Scientist: The target is a DUF4124 domain-containing protein, and the binder is an antibody Fv with a heavy chain (HC) and a light chain (LC).

Target sequence: MLSSLLTSALALALLAGPAPGWDGVYSYTQDGGRTAGGSPILVTWRLTLKGEACEFHGEGFQTLETFQCTAHATPQGLEVRFLRYPPPATGNRFGVEVYKPGAPLFTLSRLQGRVLTRWTGFVPDEGVARSPAPYLKKVK

Starting binder: VH: QVQLQESGPGLVKPSETLSLTCTVSGFPIPQFFWHWVRQAPGKGLEWLGVILGYRVTNYNTPFTSRLTISVDTSKNQFSLKLSSVTAADTAVYYCARFSGFGSSHWGQGTLVTVSS VL: EIVLTQSPDFQSVTPKEKVTITCRASQSVSSGLHWYQQKPDQSPKLLIKHVSTLQSGIPSRFSGSGSGTDFTLTINSLEAEDAATYYCQQNLGFTSTFGQGTKLEIK

A model of the two together, with the target as the first chain:
């Protein structure tokens, strides 16, 4: 009798919890070497999570992107979805609205304490697989 | 893995419109630059133009009055229309993706012959 | 707009020789200079990206160098399979330009 109640309480606790401790800053740097002019080909992607709100920022070689986003709990971890370009912007640096509100961008999961990223609606320009891998790493 | 595949008619009559479609797998079209390149028989590669997203295009100067590149995101395709064709437009047409990091992906090419 | 001029247009070469192909730009190139190999009835294949970075799976006999307006593709010991046409490219994302090509044949 009491043993089955403890088992049930543990299962309910897992389902009732908010997103488990994802808050922080995550970073992934792509290194493509150097241009013909000697400039570094580096792009750093940064995800900042606070509760369900987030910001995803890419800066570097031919890249200046900022997405406001939302974080959604999943059975495997977290899904990051596009919300908007930060006002007053309505599109990327070329004026293009690539994503609509709610569009999935990528997911985070954990394996043995490591954060894994699976790219979905957003994909870095090159050097990535579509399977989960340790791209974004927590830095704060 | 990114794959690109051209499709469309292999024969087009002079003065008509050449129309080709590139089907893309592995990358979402609106996120990247997508290019068309052609090669006349025995000649070099000639860049035609590019599209980013749904509507940001840039065309090689000789083609600005005749060329339209467009996107169909529901099919993950982008397309080429070249109006008022002549025999000089006979070529193998490639769709391609050129990464800012320098890698590229090409379709296998499709020959279009402009002939009566 | 940039023009890329390759030299030579054509070269007949003996296996194991060193081959040098040049690409000269009409103005200084600071981004996106790449080299391609194309065999008959095939799509172009990327060999070298960003002047000197060898693409994965490309033999180490291929190398690239240069800066400013002058760039070079080198094949240090030509093999029969290297018979092809070679192109330099400048790609800026929103534009792209190709050299006219250099055809290599085996003697």
């Amino acid at each position: 009798m009491l043993s089955s109640l403890l088992t049930s309480a543990l299962a309910l606790a897992l389902l009732a919890g908010p997103a488990p401790g994802w808050d922080g800053v995550y970073s992934y740097t792509q290194d493509g070497g150097r241009t013909a002019g000697g400039s570094p080909i580096l792009v750093t992607w940064r995800l900042t999570l606070k509760g369900e709100a987030c910001e995803f920022h890419g800066e570097g070689f031919q890249t200046l992107e900022t997405f406001q986003c939302t974080a959604h709990a999943t059975p495997q971890g977290l899904e990051v979805r596009f919300l908007r370009y930060p006002p007053p912007a309505t599109g990327n640096r070329f004026g293009v609205e690539v994503y609509k509100p709610g569009a999935p961008l990528f997911t985070l999961s954990r394996l043995q304490g490591r954060v894994l990223t699976r790219w979905t609606g957003f994909v870095p320009d090159e050097g990535v697989a579509r399977s989960p891998a340790p791209y974004l790493k927590k830095v704060k | 893995q990114v794959q690109l595949q051209e499709s469309g008619p292999g024969l087009v009559k002079p003065s008509e419109t050449l129309s080709l479609t590139c089907t893309v797998s592995g990358f979402p079209i609106p996120q990247f630059f997508w290019h068309w390149v052609r090669q006349a028989p025995g000649k070099g590669l000639e860049w035609l133009g590019v599209i980013l997203g749904y509507r940001v295009t840039n065309y090689n100067t000789p083609f600005t009055s005749r060329l339209t590149i467009s996107v169909d995101t529901s099919k993950n395709q982008f397309s080429l229309k070249l109006s008022s064709v002549t025999a000089a437009d006979t070529a193998v047409y490639y769709c391609a993706r050129f990464s800012g990091f320098g890698s590229s992906h090409w379709g296998q090419g499709t020959l279009v012959t402009v002939s009566s | 707009e940039i023009v890329l001029t390759q030299s030579p247009d054509f070269q007949s070469v003996t296996p194991k020789e060193k081959v040098t192909i040049t690409c000269r730009a009409s103005q200084s190139v600071s981004s996106g200079l790449h080299w391609y190999q194309q065999k008959p009835d095939q799509s172009p294949k990327l060999l070298i990206k960003h002047v000197s970075t060898l693409q994965s799976g490309i033999p180490s006999r291929f190398s690239g160098s240069g800066s400013g307006t002058d760039f070079t593709l080198t094949i240090n010991s030509l093999e029969a399979e290297d018979a092809a046409t070679y192109y330099c490219q400048q790609n800026l994302g929103f534009t792209s330009t190709f050299g006219q090509g250099t055809k290599l044949e085996i003697k």

Where do they meet?

Colleague: In the model, the HC faces the target's acidic Asp125 and Glu126 and hydrophobic residues such as Phe94 and Val123, while the LC lies near Ala36 and Ile41. Binder residues always carry HC or LC here; the rest are the target's. Numbering is sequential along each chain. Every structure and change in binding we discuss is computed, not measured.

Scientist: Each step starts from the baseline, the best design so far. Tell me whether HC P30W + HC S103H affects binding.

Colleague: It seems to: predicted binding weakens. In CDR-H1, HC Trp30 rests against Val98, which the proline only grazes. In CDR-H3, HC His103 trades serine's hydrogen bond to Glu126 for packing there and a bond to Asp125. However, HC Arg97 and HC Ser99 lose their bonds to Asp125, which may outweigh the gains. Neither substitution can be blamed alone.

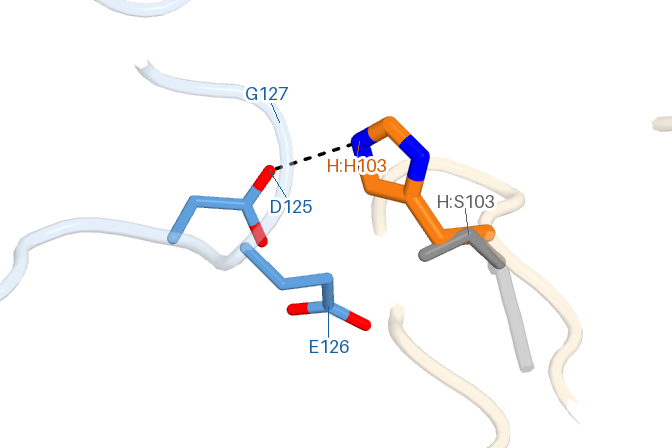
HC S103H beside target Asp125 and Glu126, with the old side chain gray, the new one orange and target residues blue. Only one of the repeated predictions is pictured each time, with dashes for its possible hydrogen bonds; some don't hold up in repeat predictions, and the text doesn't count them.

Scientist: Is HC F27P an improvement over the baseline?

Colleague: No, it's predicted to be a setback. This CDR-H1 residue switches from Val123 to Glu126, the backbone of HC Gly26 lets go of Arg130, and HC Arg97 loses its bonds to Asp125. Proline's constrained backbone may reshape the loop.

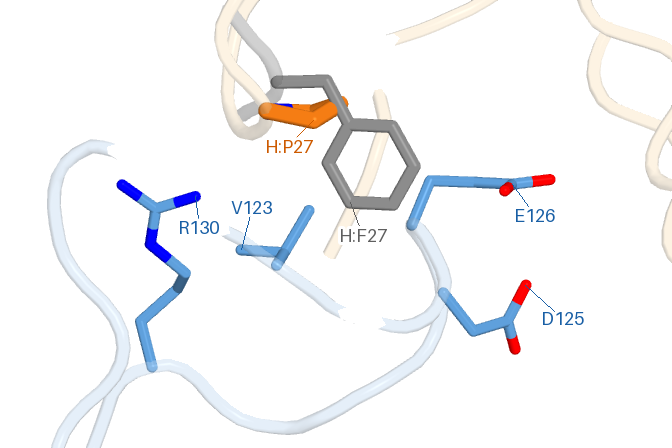
HC F27P with target Val123, Asp125, Glu126 and Arg130.

Scientist: How would HC S99K change engagement with the target?

Colleague: It greatly weakens predicted engagement. HC Ser99, in CDR-H3, hydrogen-bonds to Asp125 and Glu126. Lysine offers a complementary charge but may be too long for a spot that suits a small hydroxyl. The variant has no reliable bound structure to confirm that.

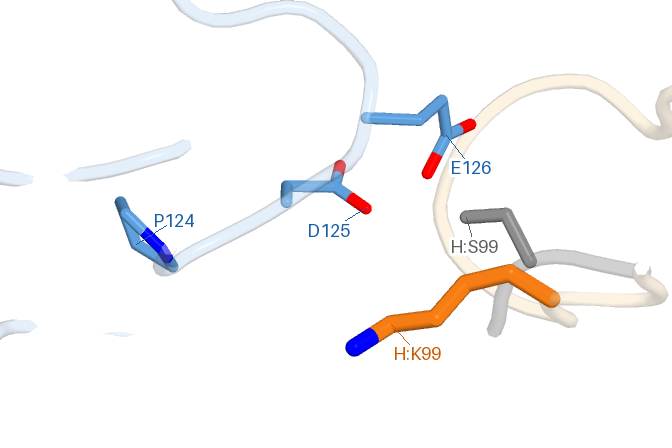
HC S99K with target Pro124, Asp125 and Glu126.

Scientist: True or false: HC F101Y + LC H50Y would boost affinity.

Colleague: False; predicted affinity drops sharply. HC Phe101, in CDR-H3, nestles among Gln30, Gly32, Ile41, Val43 and the acidic pair, while LC His50, in CDR-L2, also touches Ile41. Larger side chains could crowd this shared patch, but the variant's placement is too uncertain to say.

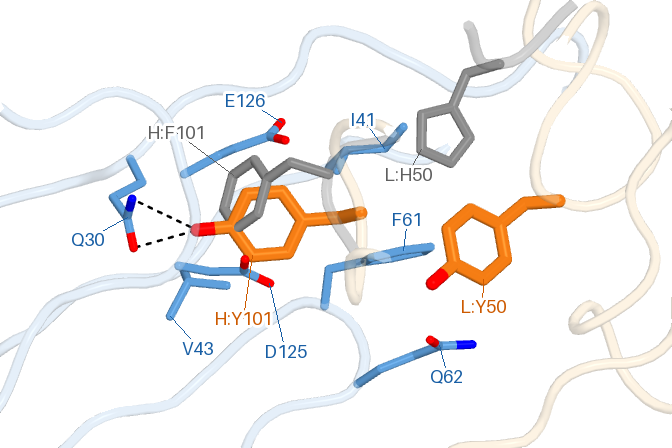
HC F101Y + LC H50Y with target Gln30, Ile41, Val43 and Phe61.

Scientist: Suppose HC G102I were present. Would this be a poorer binder?

Colleague: Yes, a much poorer one in the prediction. HC Gly102 only brushes Glu126, and the variant yields no dependable complex, so contacts don't explain it. CDR-H3 may need glycine's small size or backbone freedom here.

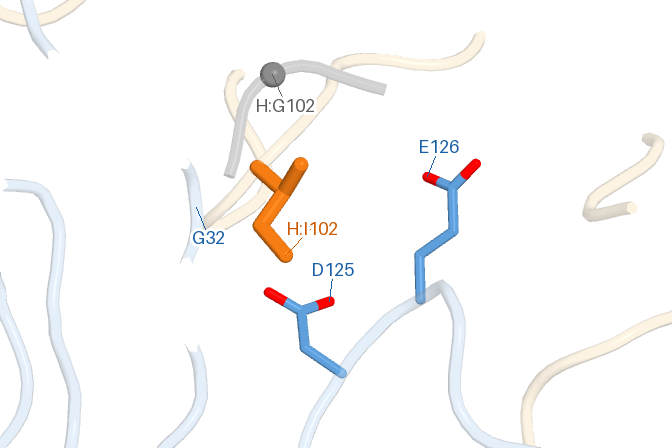
HC G102I with target Gly32, Asp125 and Glu126.

Scientist: Tell me whether HC G26L + HC R97S affects binding.

Colleague: It seems to: computed binding weakens greatly. In the baseline, the backbone of HC Gly26 bonds to Arg130, while HC Arg97, at the base of CDR-H3, forms a salt bridge with Asp125 and hydrogen-bonds to its backbone. Serine lacks that charge and reach. Still, the new contacts are unresolved, and either substitution could contribute.

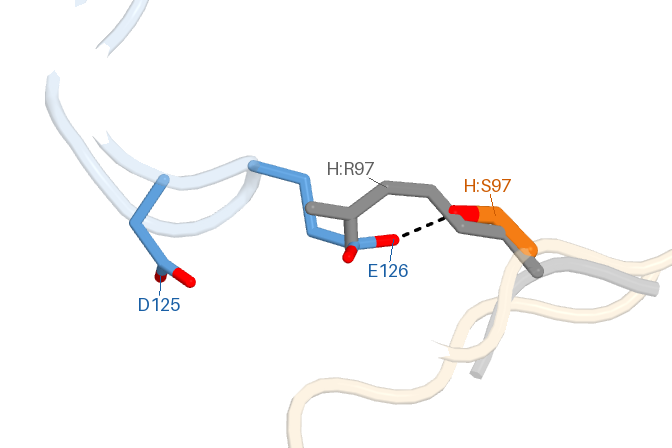
HC R97S with target Asp125 and Glu126.

Scientist: Is HC R97M alone an improvement?

Colleague: No, it's a large predicted setback. Methionine keeps much of arginine's length but cannot supply its salt bridge or donate its hydrogen bond to Asp125. No trustworthy bound arrangement emerges, though the result suggests that length alone is insufficient.

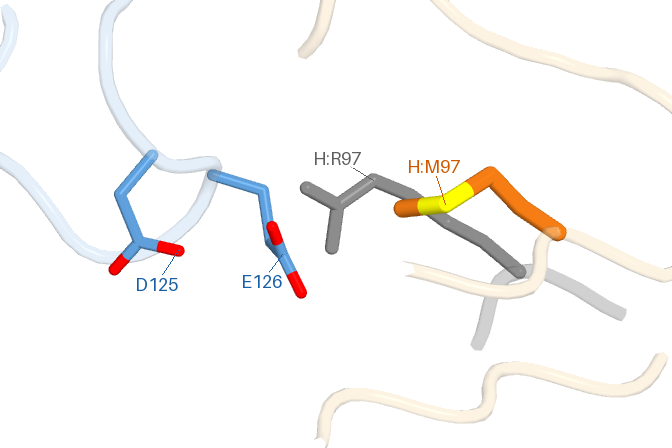
HC R97M with target Asp125 and Glu126.

Scientist: How would HC G100I change engagement?

Colleague: It greatly strengthens modelled engagement and enters the baseline. HC Ile100 keeps glycine's backbone hydrogen bond to Asp125 and adds side-chain packing against the same residue. It probably fills spare room beside CDR-H3 while preserving the polar contacts.

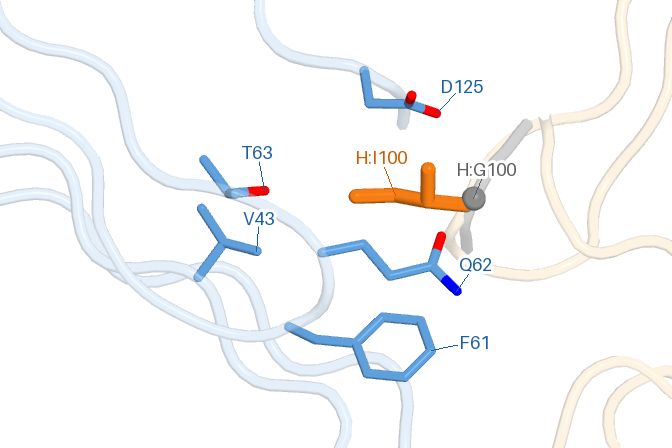
HC G100I with target Val43, Phe61, Gln62, Thr63 and Asp125.

Scientist: True or false: HC L52I would boost affinity.

Colleague: False; expected affinity falls steeply. HC Leu52, in CDR-H2, spans Phe94 and Val96, whereas isoleucine, branching nearer the backbone, reaches only Phe94. HC Arg97, HC Ser99 and HC Ile100 also lose hydrogen bonds to the acidic pair, although HC Arg97 gains a salt bridge to Glu126. The altered shape may shift how the whole binder sits.

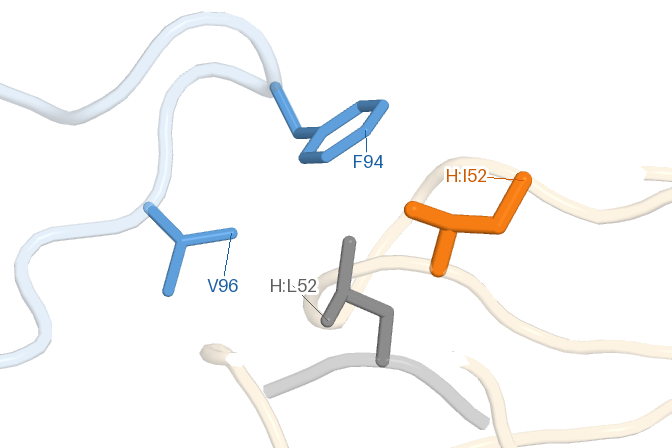
HC L52I with target Phe94 and Val96.

Scientist: Suppose HC R97Y + LC V51L were present. Would binding be poorer?

Colleague: Yes, it's predicted to be far poorer. HC Tyr97 bonds to and leans on Glu126 instead of holding Asp125, and HC Phe32 and HC Ile100 lose Asp125 too. In CDR-L2, LC Leu51 touches Ala36 just as valine does. Losing arginine's charge fits the earlier results, though this pair doesn't isolate it.

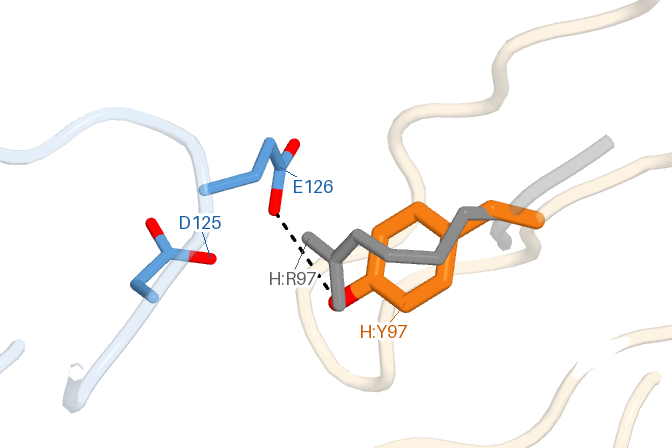
HC R97Y with target Asp125 and Glu126.

Scientist: Tell me whether HC F32L + LC V29L affects binding.

Colleague: It seems to: predicted binding is much weaker. The ring of HC Phe32, in CDR-H1, lies against Val123 and Asp125, while leucine merely skims Glu126. HC Pro28 loses Val123, and HC Gln31 loses Phe122. In CDR-L1, LC Leu29 stays peripheral, grazing Gly37 as well as Ala36. The contacts point toward the HC substitution without proving it responsible.

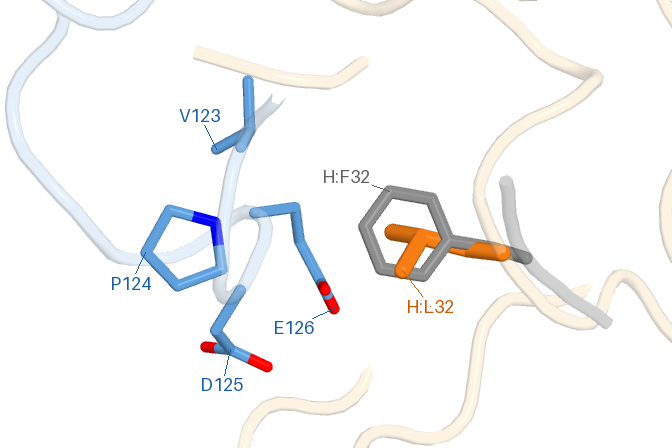
HC F32L with target Val123, Pro124, Asp125 and Glu126.

Scientist: Is LC G93Y an improvement over the baseline?

Colleague: Yes, a predicted improvement, carried forward with HC G100I. LC Gly93, in CDR-L3, has no lasting contact with the target. Tyrosine settles against Gln62, Arg93 and Phe94 and hydrogen-bonds to Arg93. A ring with a polar tip plausibly suits this mixed polar and aromatic surface.

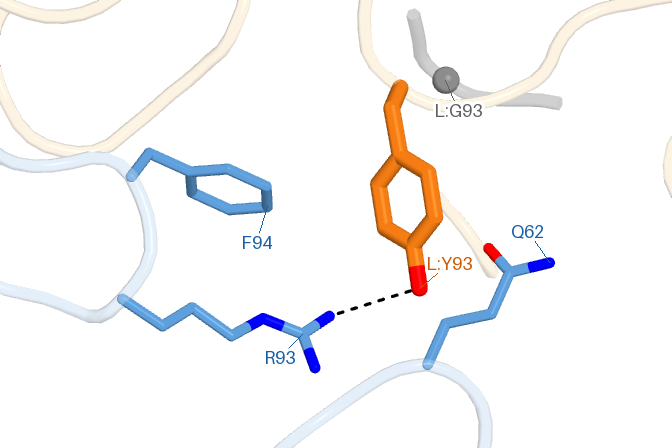
LC G93Y with target Gln62, Arg93 and Phe94.

Scientist: How would HC I100P change engagement?

Colleague: It severely weakens computed engagement. Proline meets Phe61 and Gln62 but gives up isoleucine's packing and backbone bond with Asp125. HC Phe32, HC Arg97 and HC Ser99 also lose contacts with the acidic pair. Unlike glycine and isoleucine, proline has no backbone NH to donate, which may explain the difference.

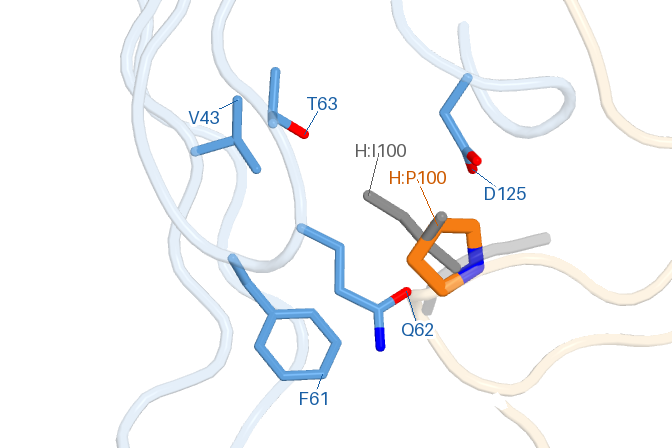
HC I100P with target Phe61, Gln62 and Asp125.

Scientist: True or false: HC L52K + LC L92H would boost affinity.

Colleague: False; predicted affinity goes down. HC Lys52 keeps Phe94 but loses Val96, and LC His92, in CDR-L3, loses leucine's faint touch on Gln62. LC contacts with Phe61, Gln62 and Arg93 also thin out. A charged side chain may suit the hydrophobic patch poorly, but the two effects can't be separated.

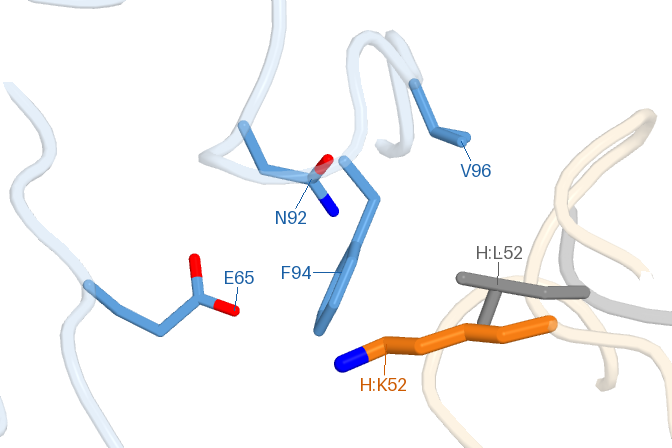
HC L52K with target Glu65, Asn92, Phe94 and Val96.

Scientist: Suppose HC L52Y + HC S104G were present. Would this be a poorer binder?

Colleague: No, a better one by prediction, and both substitutions join the baseline. HC Tyr52 covers Phe94 and Val96 as leucine does and adds a hydrogen bond to Asn92. Nearby, HC Tyr54 gains packing with Val98, while HC Val56 leaves Val96. Neither HC Ser104 nor its replacement steadily touches the target. Tyrosine offers the visible explanation, but glycine could help indirectly through CDR-H3.

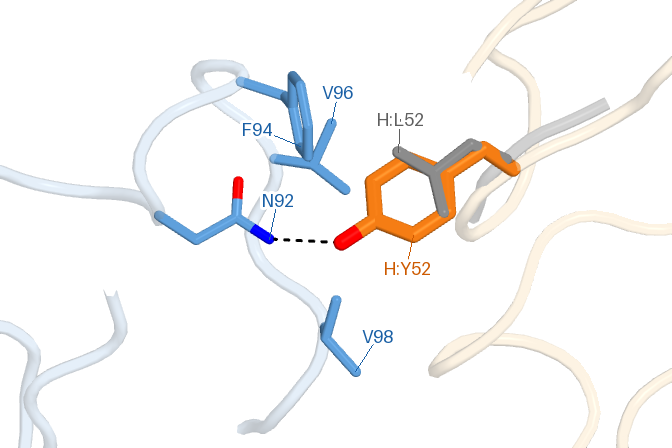
HC L52Y with target Asn92, Phe94, Val96 and Val98.

Scientist: Tell me whether HC F32L alone affects binding.

Colleague: It seems to: modelled binding weakens greatly. Leucine again gives up Val123 and Asp125 for a glancing contact with Glu126, and HC Ile100 stops packing against Asp125. So this substitution is harmful even without LC V29L, probably because leucine cannot match the ring's broad, flat surface.

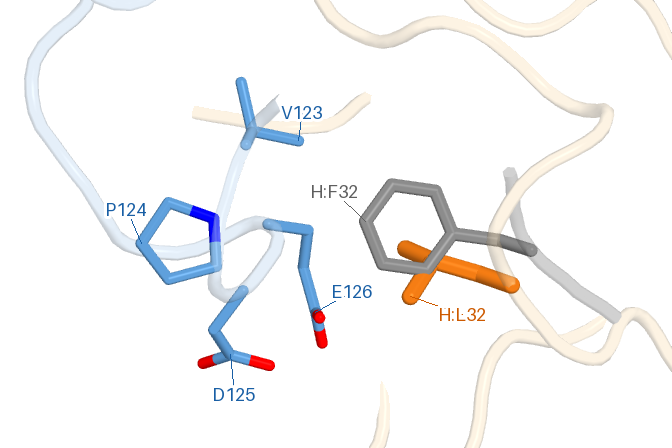
HC F32L with target Val123, Asp125 and Glu126.

Scientist: Which design comes out best overall?

Colleague: The one carrying HC L52Y + HC G100I + HC S104G + LC G93Y. It is predicted to bind far better than the start, with a confidently modelled interface.

Its sequence: VH: QVQLQESGPGLVKPSETLSLTCTVSGFPIPQFFWHWVRQAPGKGLEWLGVIYGYRVTNYNTPFTSRLTISVDTSKNQFSLKLSSVTAADTAVYYCARFSIFGSGHWGQGTLVTVSS VL: EIVLTQSPDFQSVTPKEKVTITCRASQSVSSGLHWYQQKPDQSPKLLIKHVSTLQSGIPSRFSGSGSGTDFTLTINSLEAEDAATYYCQQNLYFTSTFGQGTKLEIK

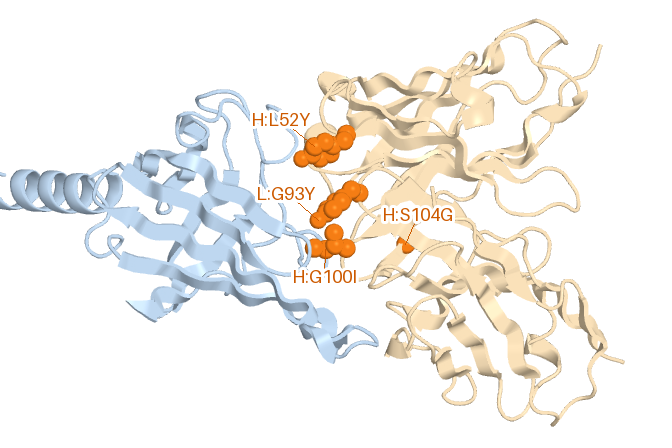
The whole final complex, with the target pale blue, the binder pale orange and side chains that differ from the start as orange spheres.

Scientist: What does this target want from a binder?

Colleague: The predictions favor a firm hold on Asp125: positively charged HC Arg97, small polar HC Ser99, aromatic HC Phe32, and HC Ile100, which adds packing while keeping its backbone bond. Around that core, they favor retaining HC Phe27 against Val123, HC Phe101 against Ile41 and Val43, and tiny HC Gly102. Near Phe94, they favor rings that can also hydrogen-bond: LC Tyr93 and, seen only alongside HC Gly104, HC Tyr52.

They disfavor proline in place of HC Phe27 or HC Ile100, bulk in place of HC Ser99 or HC Gly102, neutral replacements for HC Arg97, and side chains at HC position 52 that lose Val96. Above all, they disfavor trading contacts with Asp125 for packing against Glu126, a pattern that recurs among the designs predicted to be weaker.